Reading a nanobody interface through its mutations

The surface this nanobody covers combines a short helix, rich in aromatic and other nonpolar side chains, with neighbouring strands and loops. It belongs to an FeS cluster biogenesis domain-containing protein from Paenibacillus. All structures and binding effects here are computed estimates that only experiments could confirm.

Target sequence: MFITFSASAARKLEPYLADGSAKLKLLHDTDRGCGMSGVPTLRLIGEPTGNDRQASGDPFTFYYEPWQEVFYEDNLRVDYNETEGSFSLRGDSQIYTSHLRFIDRVM

Starting nanobody: QLQLVESGGGLVQAGGSLRLSCTASGSSIWMGWFRQGPGKEREFVASIVVSTGKTYYVDSVKGRFTISRDNAKNTLYLQMNSLKSEDTAVYYCAAAERRGGRTLFHWGKGTRVTVSS

Here is the predicted structure of the unmutated complex.
């Protein structure tokens, strides 16, 4: 699994990642917070757990839980719409969301 | 709407075995087991990718639990061996389906497993 971050997405994320104390994680949030089944979410984490796997990206590496791999295509793109202030997630064959949830509180 | 029916829960002594079953009313791309112990958050246990048969386990159950699926019956199994008191939980079956470019999760009502020492 590989994520390409657009120039705007990379600029938005860089301040959070610059000192190496936080890492990116892509998850399919299966909690019932908004009453919807599963929500693609990008979040900051401190340290990965034994359930987290590292994956390559451009320009950032990220983490995911291996059991969620089936929910995504192999090649993903994260973009940031500066006018709307929102991230988006898509693959080669589909758009997953135009409003990718971003959680900037380190877990 | 996909429905999931769990069975096979019960009371068992530590070191014992139990087999859970979950029958799905329709097709899915992924099935799995979660559990929630007393006073704990729900946690992932094991899963299987329907098309490939690829399996995943949380570290605490590796070597003791085996997930499997009967494709013809749309039935998911969890063989639980060498049970410990910390395995005491309500076990939930889960399934994911692809609809309209989205992944939808469905949950069973759960089946209780109590491991006595």
């Amino acid at each position: 699994m590989f994520i390409t971050f657009s120039a705007s997405a990379a600029r938005k994320l860089e301040p959070y990642l610059a000192d190496g104390s936080a890492k990116l994680k892509l998850l399919h949030d299966t909690d019932r917070g908004c009453g919807m089944s599963g929500v693609p979410t990008l979040r900051l984490i401190g340290e990965p757990t034994g359930n987290d796997r590292q994956a390559s990206g451009d320009p950032f590496t990220f983490y995911y839980e291996p059991w969620q791999e089936v929910f995504y295509e192999d090649n993903l793109r994260v973009d940031y719409n500066e006018t709307e202030g929102s991230f988006s997630l898509r693959g080669d064959s589909q758009i997953y969301t135009s409003h990718l949830r971003f959680i900037d509180r380190v877990m | 709407q996909l429905q999931l029916v769990e069975s096979g829960g019960g009371l068992v002594q530590a070191g014992g075995s139990l087999r859970l079953s979950c029958t799905a009313s329709g097709s899915s791309i992924w099935m799995g087991w979660f559990r929630q112990g007393p006073g704990k958050e729900r946690e992932f246990v094991a899963s299987i990718v329907v098309s490939t048969g690829k399996t995943y386990y949380v570290d605490s159950v590796k070597g003791r639990f085996t997930i499997s699926r009967d494709n013809a019956k749309n039935t998911l199994y969890l063989q639980m061996n060498s049970l410990k008191s910390e395995d005491t939980a309500v076990y939930y079956c889960a399934a994911a389906e692809r609809r309209g470019g989205r992944t939808l999760f469905h949950w069973g009502k759960g089946t209780r497993v109590t491991v006595s020492s």

Numbering runs sequentially along each chain, following no antibody scheme. Mutations are always in the binder, and each variant is built on and compared with the template, the best design so far.

1. Binder W30 rests against target W67, V70 and F71, while binder G101 grazes target Q94. What does W30->Y/G101->Y do? Prediction: The variant ranks lower and is set aside. No reliable binding pose emerges, so contacts cannot tell us which mutation is responsible.

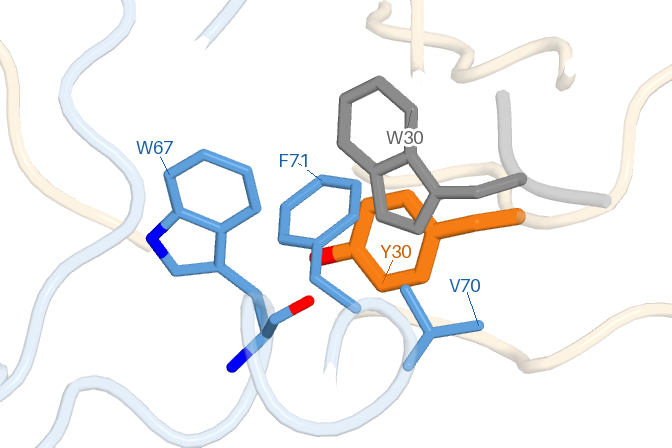
W30->Y beside target W67, V70 and F71, with the old side chain gray, the new one orange and target residues blue. Each close-up shows one of several predicted models, with close polar atoms joined by dashes; the text goes by what most predictions agree on, which may be fewer bonds.

2. Binder S47 only just reaches target W67. How does S47->L fare? Prediction: The rank is about unchanged, and serine stays. Leucine meets target W67 and V70, but binder W30 and V49 lose their respective contacts with those residues, suggesting that packing is merely traded.

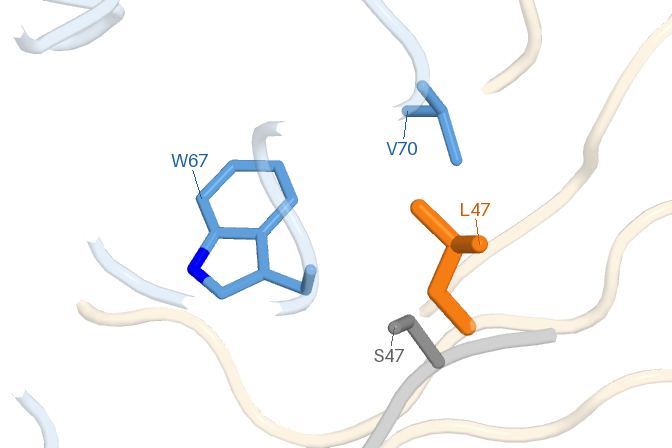
S47->L beside target W67 and V70.

3. Binder T103 leans on target F71. What follows from T103->A? Prediction: This variant is expected to bind better and becomes the template. Alanine still meets target F71, adds packing against target H28, and hydrogen-bonds through its backbone to target H28 and G38. The smaller side chain probably lets the main chain approach more closely.

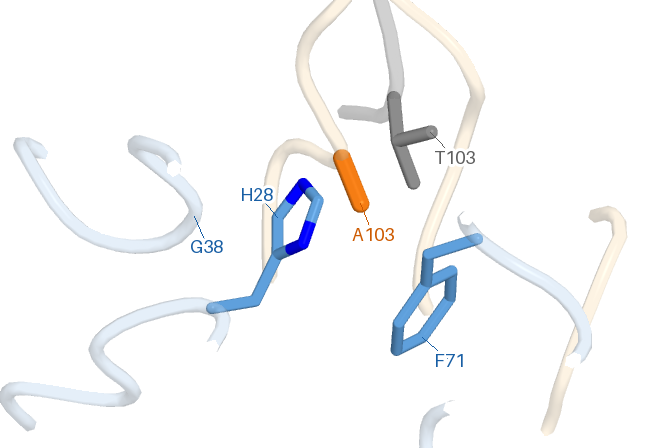
T103->A with target H28, G38 and F71.

4. Binder K54 forms a salt bridge with target E69, and binder R102 skims target H28, G38, V39 and P40. Where does K54->T/R102->L land? Prediction: It ranks higher, and both mutations carry forward. Threonine makes no lasting target contact, while leucine settles against target P40. Nonpolar packing may outweigh the lost salt bridge, though neither mutation is tested alone.

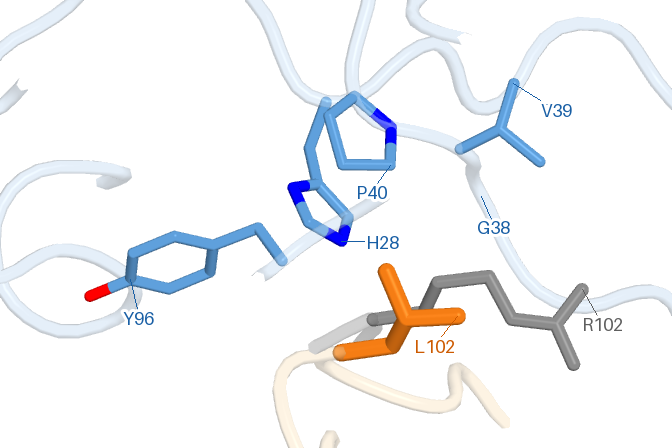
R102->L with target H28, G38, V39, P40 and Y96.

5. Binder L104 lightly brushes target S37. Does L104->Q matter? Prediction: The variant ranks about level with the template, which keeps leucine. Glutamine makes fuller contact with target S37, apparently to little benefit.

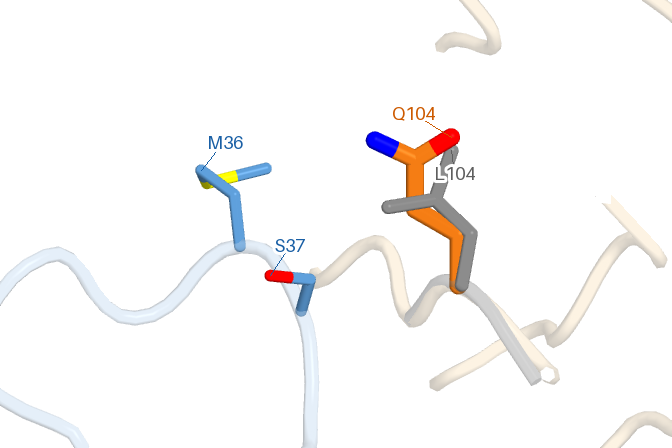
L104->Q near target M36 and S37.

6. Binder A103 contacts target H28 and F71, and binder F105 nestles among target H28, T30, W67 and F71. What about A103->Y/F105->D? Prediction: Binding is modelled as worse, so the template stands. The pose shifts, leaving tyrosine grazing target Q94 and aspartate hydrogen-bonded to target S37. A charge probably suits this aromatic site poorly, although the bulky tyrosine may share the blame.

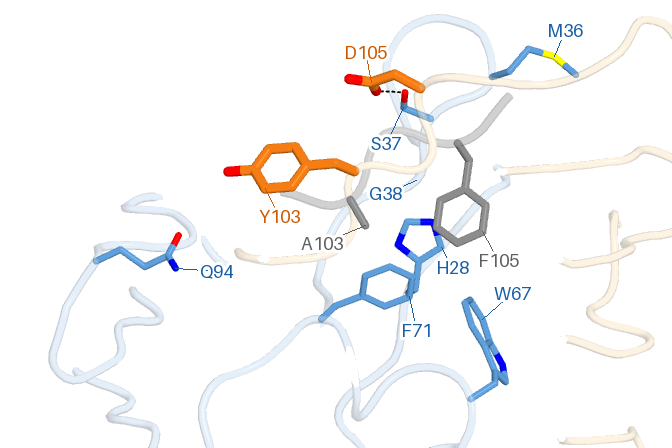
A103->Y/F105->D with target H28, S37, W67, F71 and Q94.

7. Binder A103 and F105 both touch target H28 and F71. How does A103->T/F105->D compare with the template? Prediction: It ranks lower and is dropped. In a shifted pose, threonine scarcely reaches target S37 and F71, and aspartate finds no stable partner. Threonine has already ranked below alanine here, so both mutations may contribute.

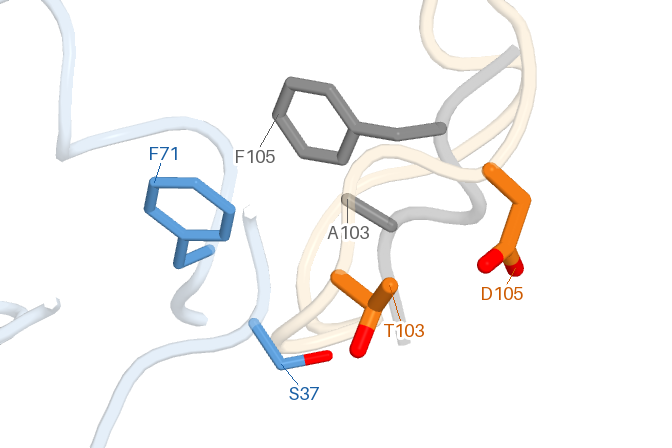
A103->T/F105->D near target S37 and F71, with the old binder overlaid on the new pose.

8. The backbone of binder G101 hydrogen-bonds to target Q94. What happens with G101->E? Prediction: The variant is predicted to bind worse, and glycine remains. Glutamate lies against target Y96, but the backbone bond disappears. Glycine's flexibility may be what allows that bond to form.

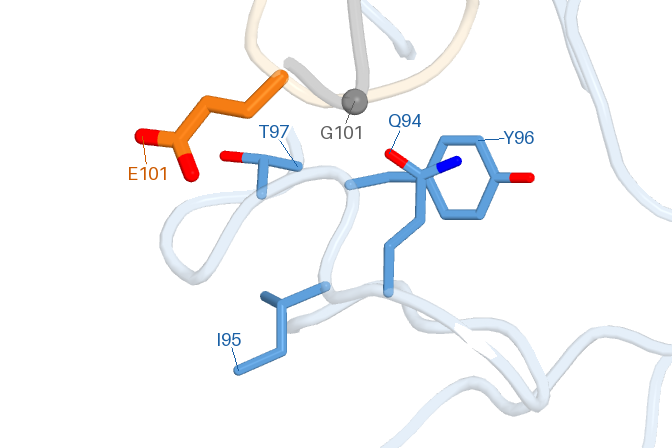
G101->E beside target Q94, I95, Y96 and T97.

9. Binder L104 grazes target S37, while binder F105 sits against target H28, T30, W67 and F71. What comes of L104->I/F105->D? Prediction: The pair ranks lower, and neither is kept. Isoleucine reaches target W67 and F71 and hydrogen-bonds through its backbone to target S37, which aspartate hardly touches. These gains apparently cannot replace the phenylalanine ring.

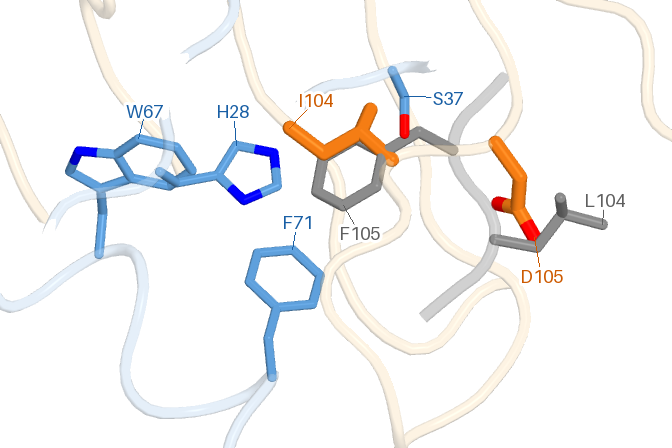
L104->I/F105->D with target H28, S37, W67 and F71, the old binder superimposed on the new pose.

10. Binder I29 touches target F71. Does its isomer, through I29->L, behave differently? Prediction: Computed binding is much the same, so isoleucine stays. Leucine contacts both target V70 and F71, while binder E41 comes near the like-charged target D31. The contacts alone do not explain the tie.

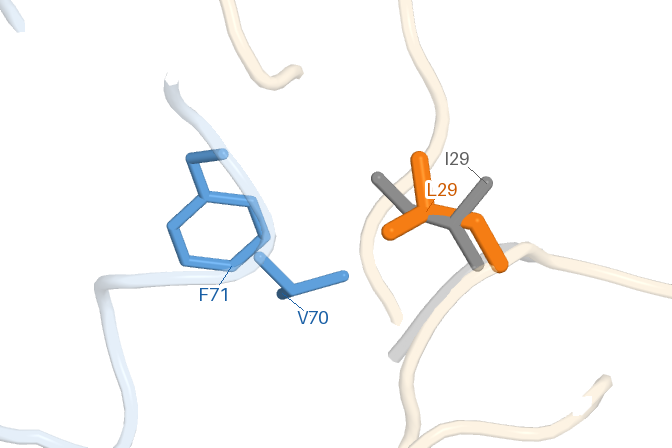
I29->L beside target V70 and F71.

11. Binder R98 hydrogen-bonds to the backbone of target V70 and F71. What is the effect of R98->I? Prediction: The variant ranks higher and takes over as template. Yet isoleucine only brushes target F71, the hydrogen bonds are gone, and binder E41 sits near the like-charged target D31. Nothing in these contacts accounts for the gain.

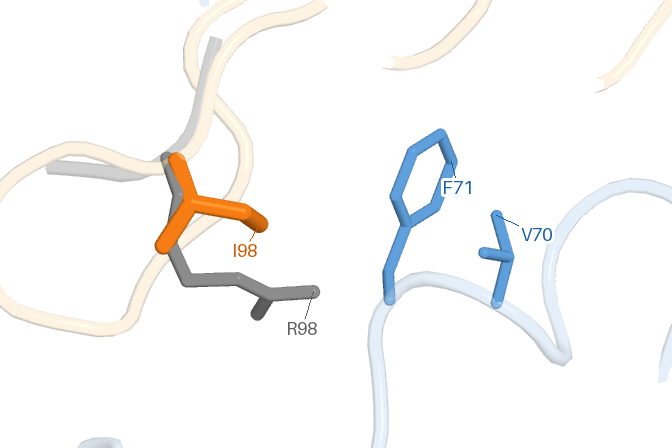
R98->I beside target V70 and F71.

12. Binder S47 still makes glancing contact with target W67. How does S47->Y perform? Prediction: It ranks far lower, and serine is retained. Tyrosine presses against target W67 and V70, while binder I29 and V49 lose their contacts with the helix. Since leucine is tolerated in an earlier template, the larger, rigid ring may be too much for this space.

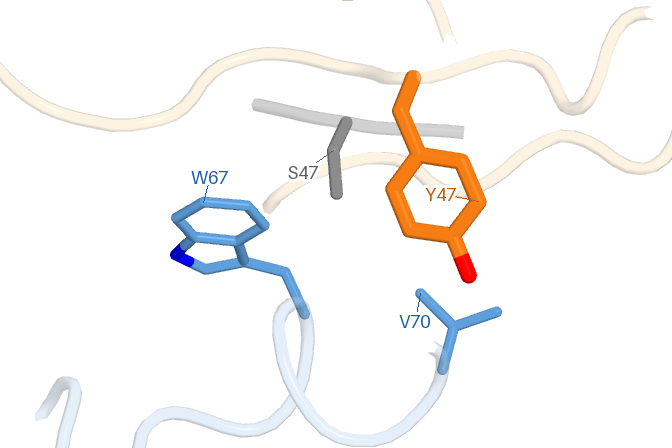
S47->Y with target W67 and V70.

13. Binder L104 now rests on target S37, and binder F105 contacts target H28, T30, S37, W67 and F71. Where does L104->G/F105->L place? Prediction: Far worse binding is expected, and the template holds. The pose moves, glycine has no persistent contact, and the new leucine retains only target F71. Losing the ring is a plausible cause, though glycine may also loosen the loop.

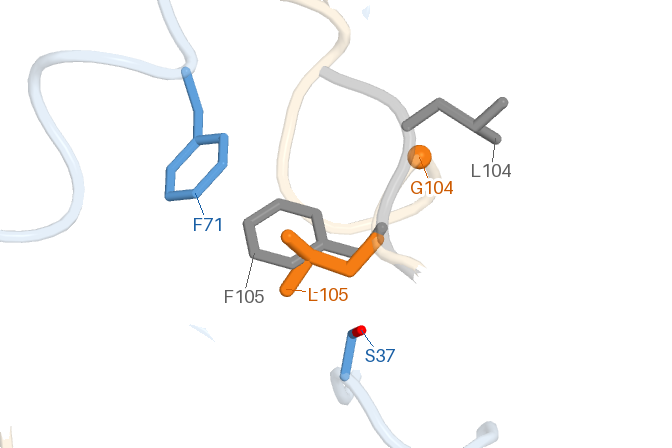
L104->G/F105->L near target S37 and F71, with the old binder overlaid on the new pose.

14. Binder L102 lies against target P40 and Y96. What does L102->W bring? Prediction: The variant ranks lower and is not adopted. Tryptophan touches target M36, V39 and P40 and hydrogen-bonds to the backbone of target Y96, but binder F105 loses target H28. The extra bulk may disturb the loop's fit.

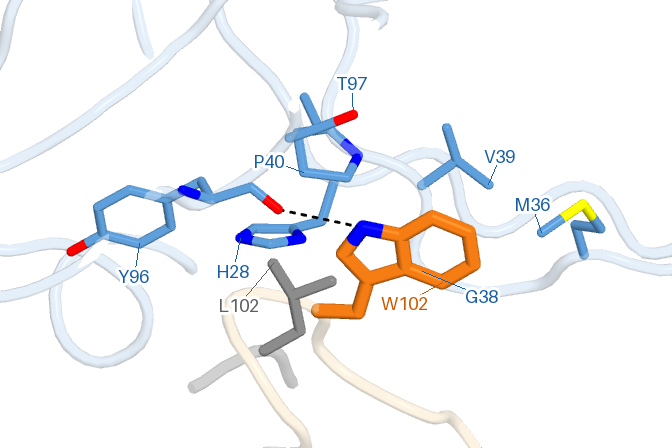
L102->W among target H28, M36, V39, P40 and Y96.

15. With binder L102 against target P40 and Y96, and binder L104 against target S37, how does L102->P/L104->Q fare? Prediction: It is predicted to bind better, and both mutations enter the template. Proline keeps both partners, glutamine grazes target S37, and binder F105 gains a backbone-to-backbone hydrogen bond with that serine. Because L104->Q alone is neutral in an earlier template, proline is the likelier contributor, perhaps by stiffening the loop.

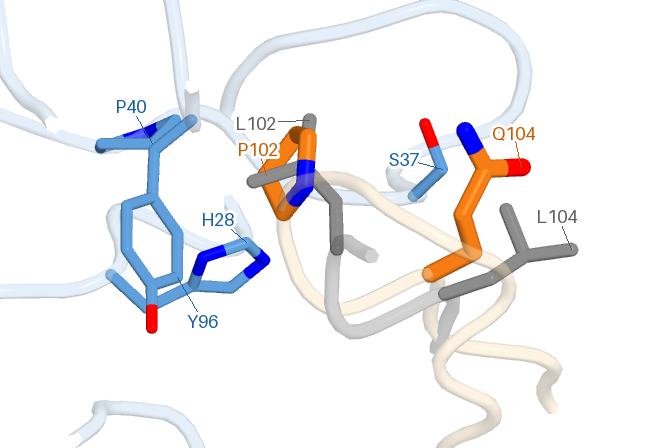
L102->P/L104->Q with target H28, S37, P40 and Y96.

16. Binder P102 sits against target P40 and Y96. What results from P102->A? Prediction: Alanine ranks lower, so proline stays. The small side chain scarcely reaches either target residue, suggesting that proline supplies useful packing and possibly rigidity.

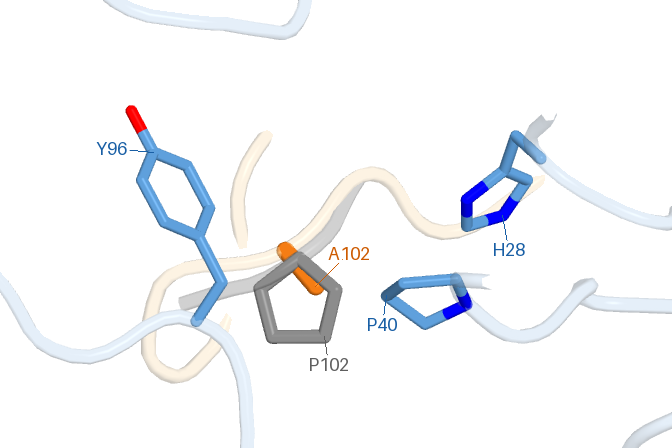
P102->A near target H28, P40 and Y96.

The best design overall is variant 15, which ranks far higher than the start and has a confidently predicted interface. Relative to the start, it carries K54->T/R98->I/R102->P/T103->A/L104->Q.

Final nanobody: QLQLVESGGGLVQAGGSLRLSCTASGSSIWMGWFRQGPGKEREFVASIVVSTGTTYYVDSVKGRFTISRDNAKNTLYLQMNSLKSEDTAVYYCAAAEIRGGPAQFHWGKGTRVTVSS

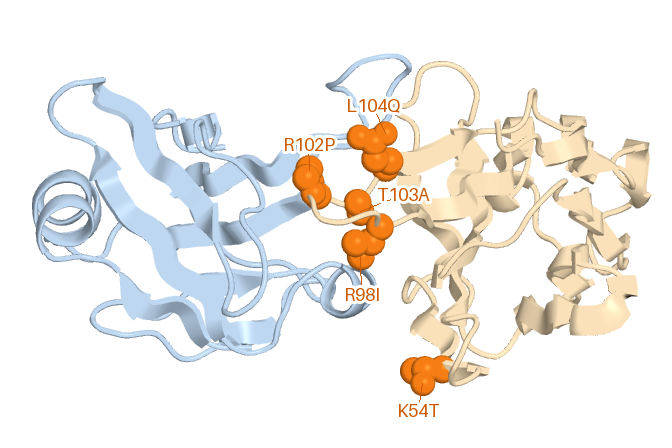
The whole final complex, with the target pale blue, the binder pale orange and side chains that differ from the start as orange spheres.

What does this target want from a binder? The predictions favor a nonpolar cover for target P66, W67, V70 and F71, supplied by binder W30, F34, F44, V49, Y56, A96, I98 and F105. Alongside it, binder R42 forms a salt bridge with target D31, and binder W107 meets target T30 and M36, though neither position is varied.

In the binder's long loop, they favor glycine at 101, a compact nonpolar residue such as proline at 102, small alanine at 103 and aromatic phenylalanine at 105. This arrangement offers backbone hydrogen bonds to target Q94, H28 and S37. They argue against large rings at binder positions 47 and 102, alanine at 102 and glutamate at 101. Replacing binder F105 also looks costly, since every variant that does so ranks lower, although each carries a second mutation.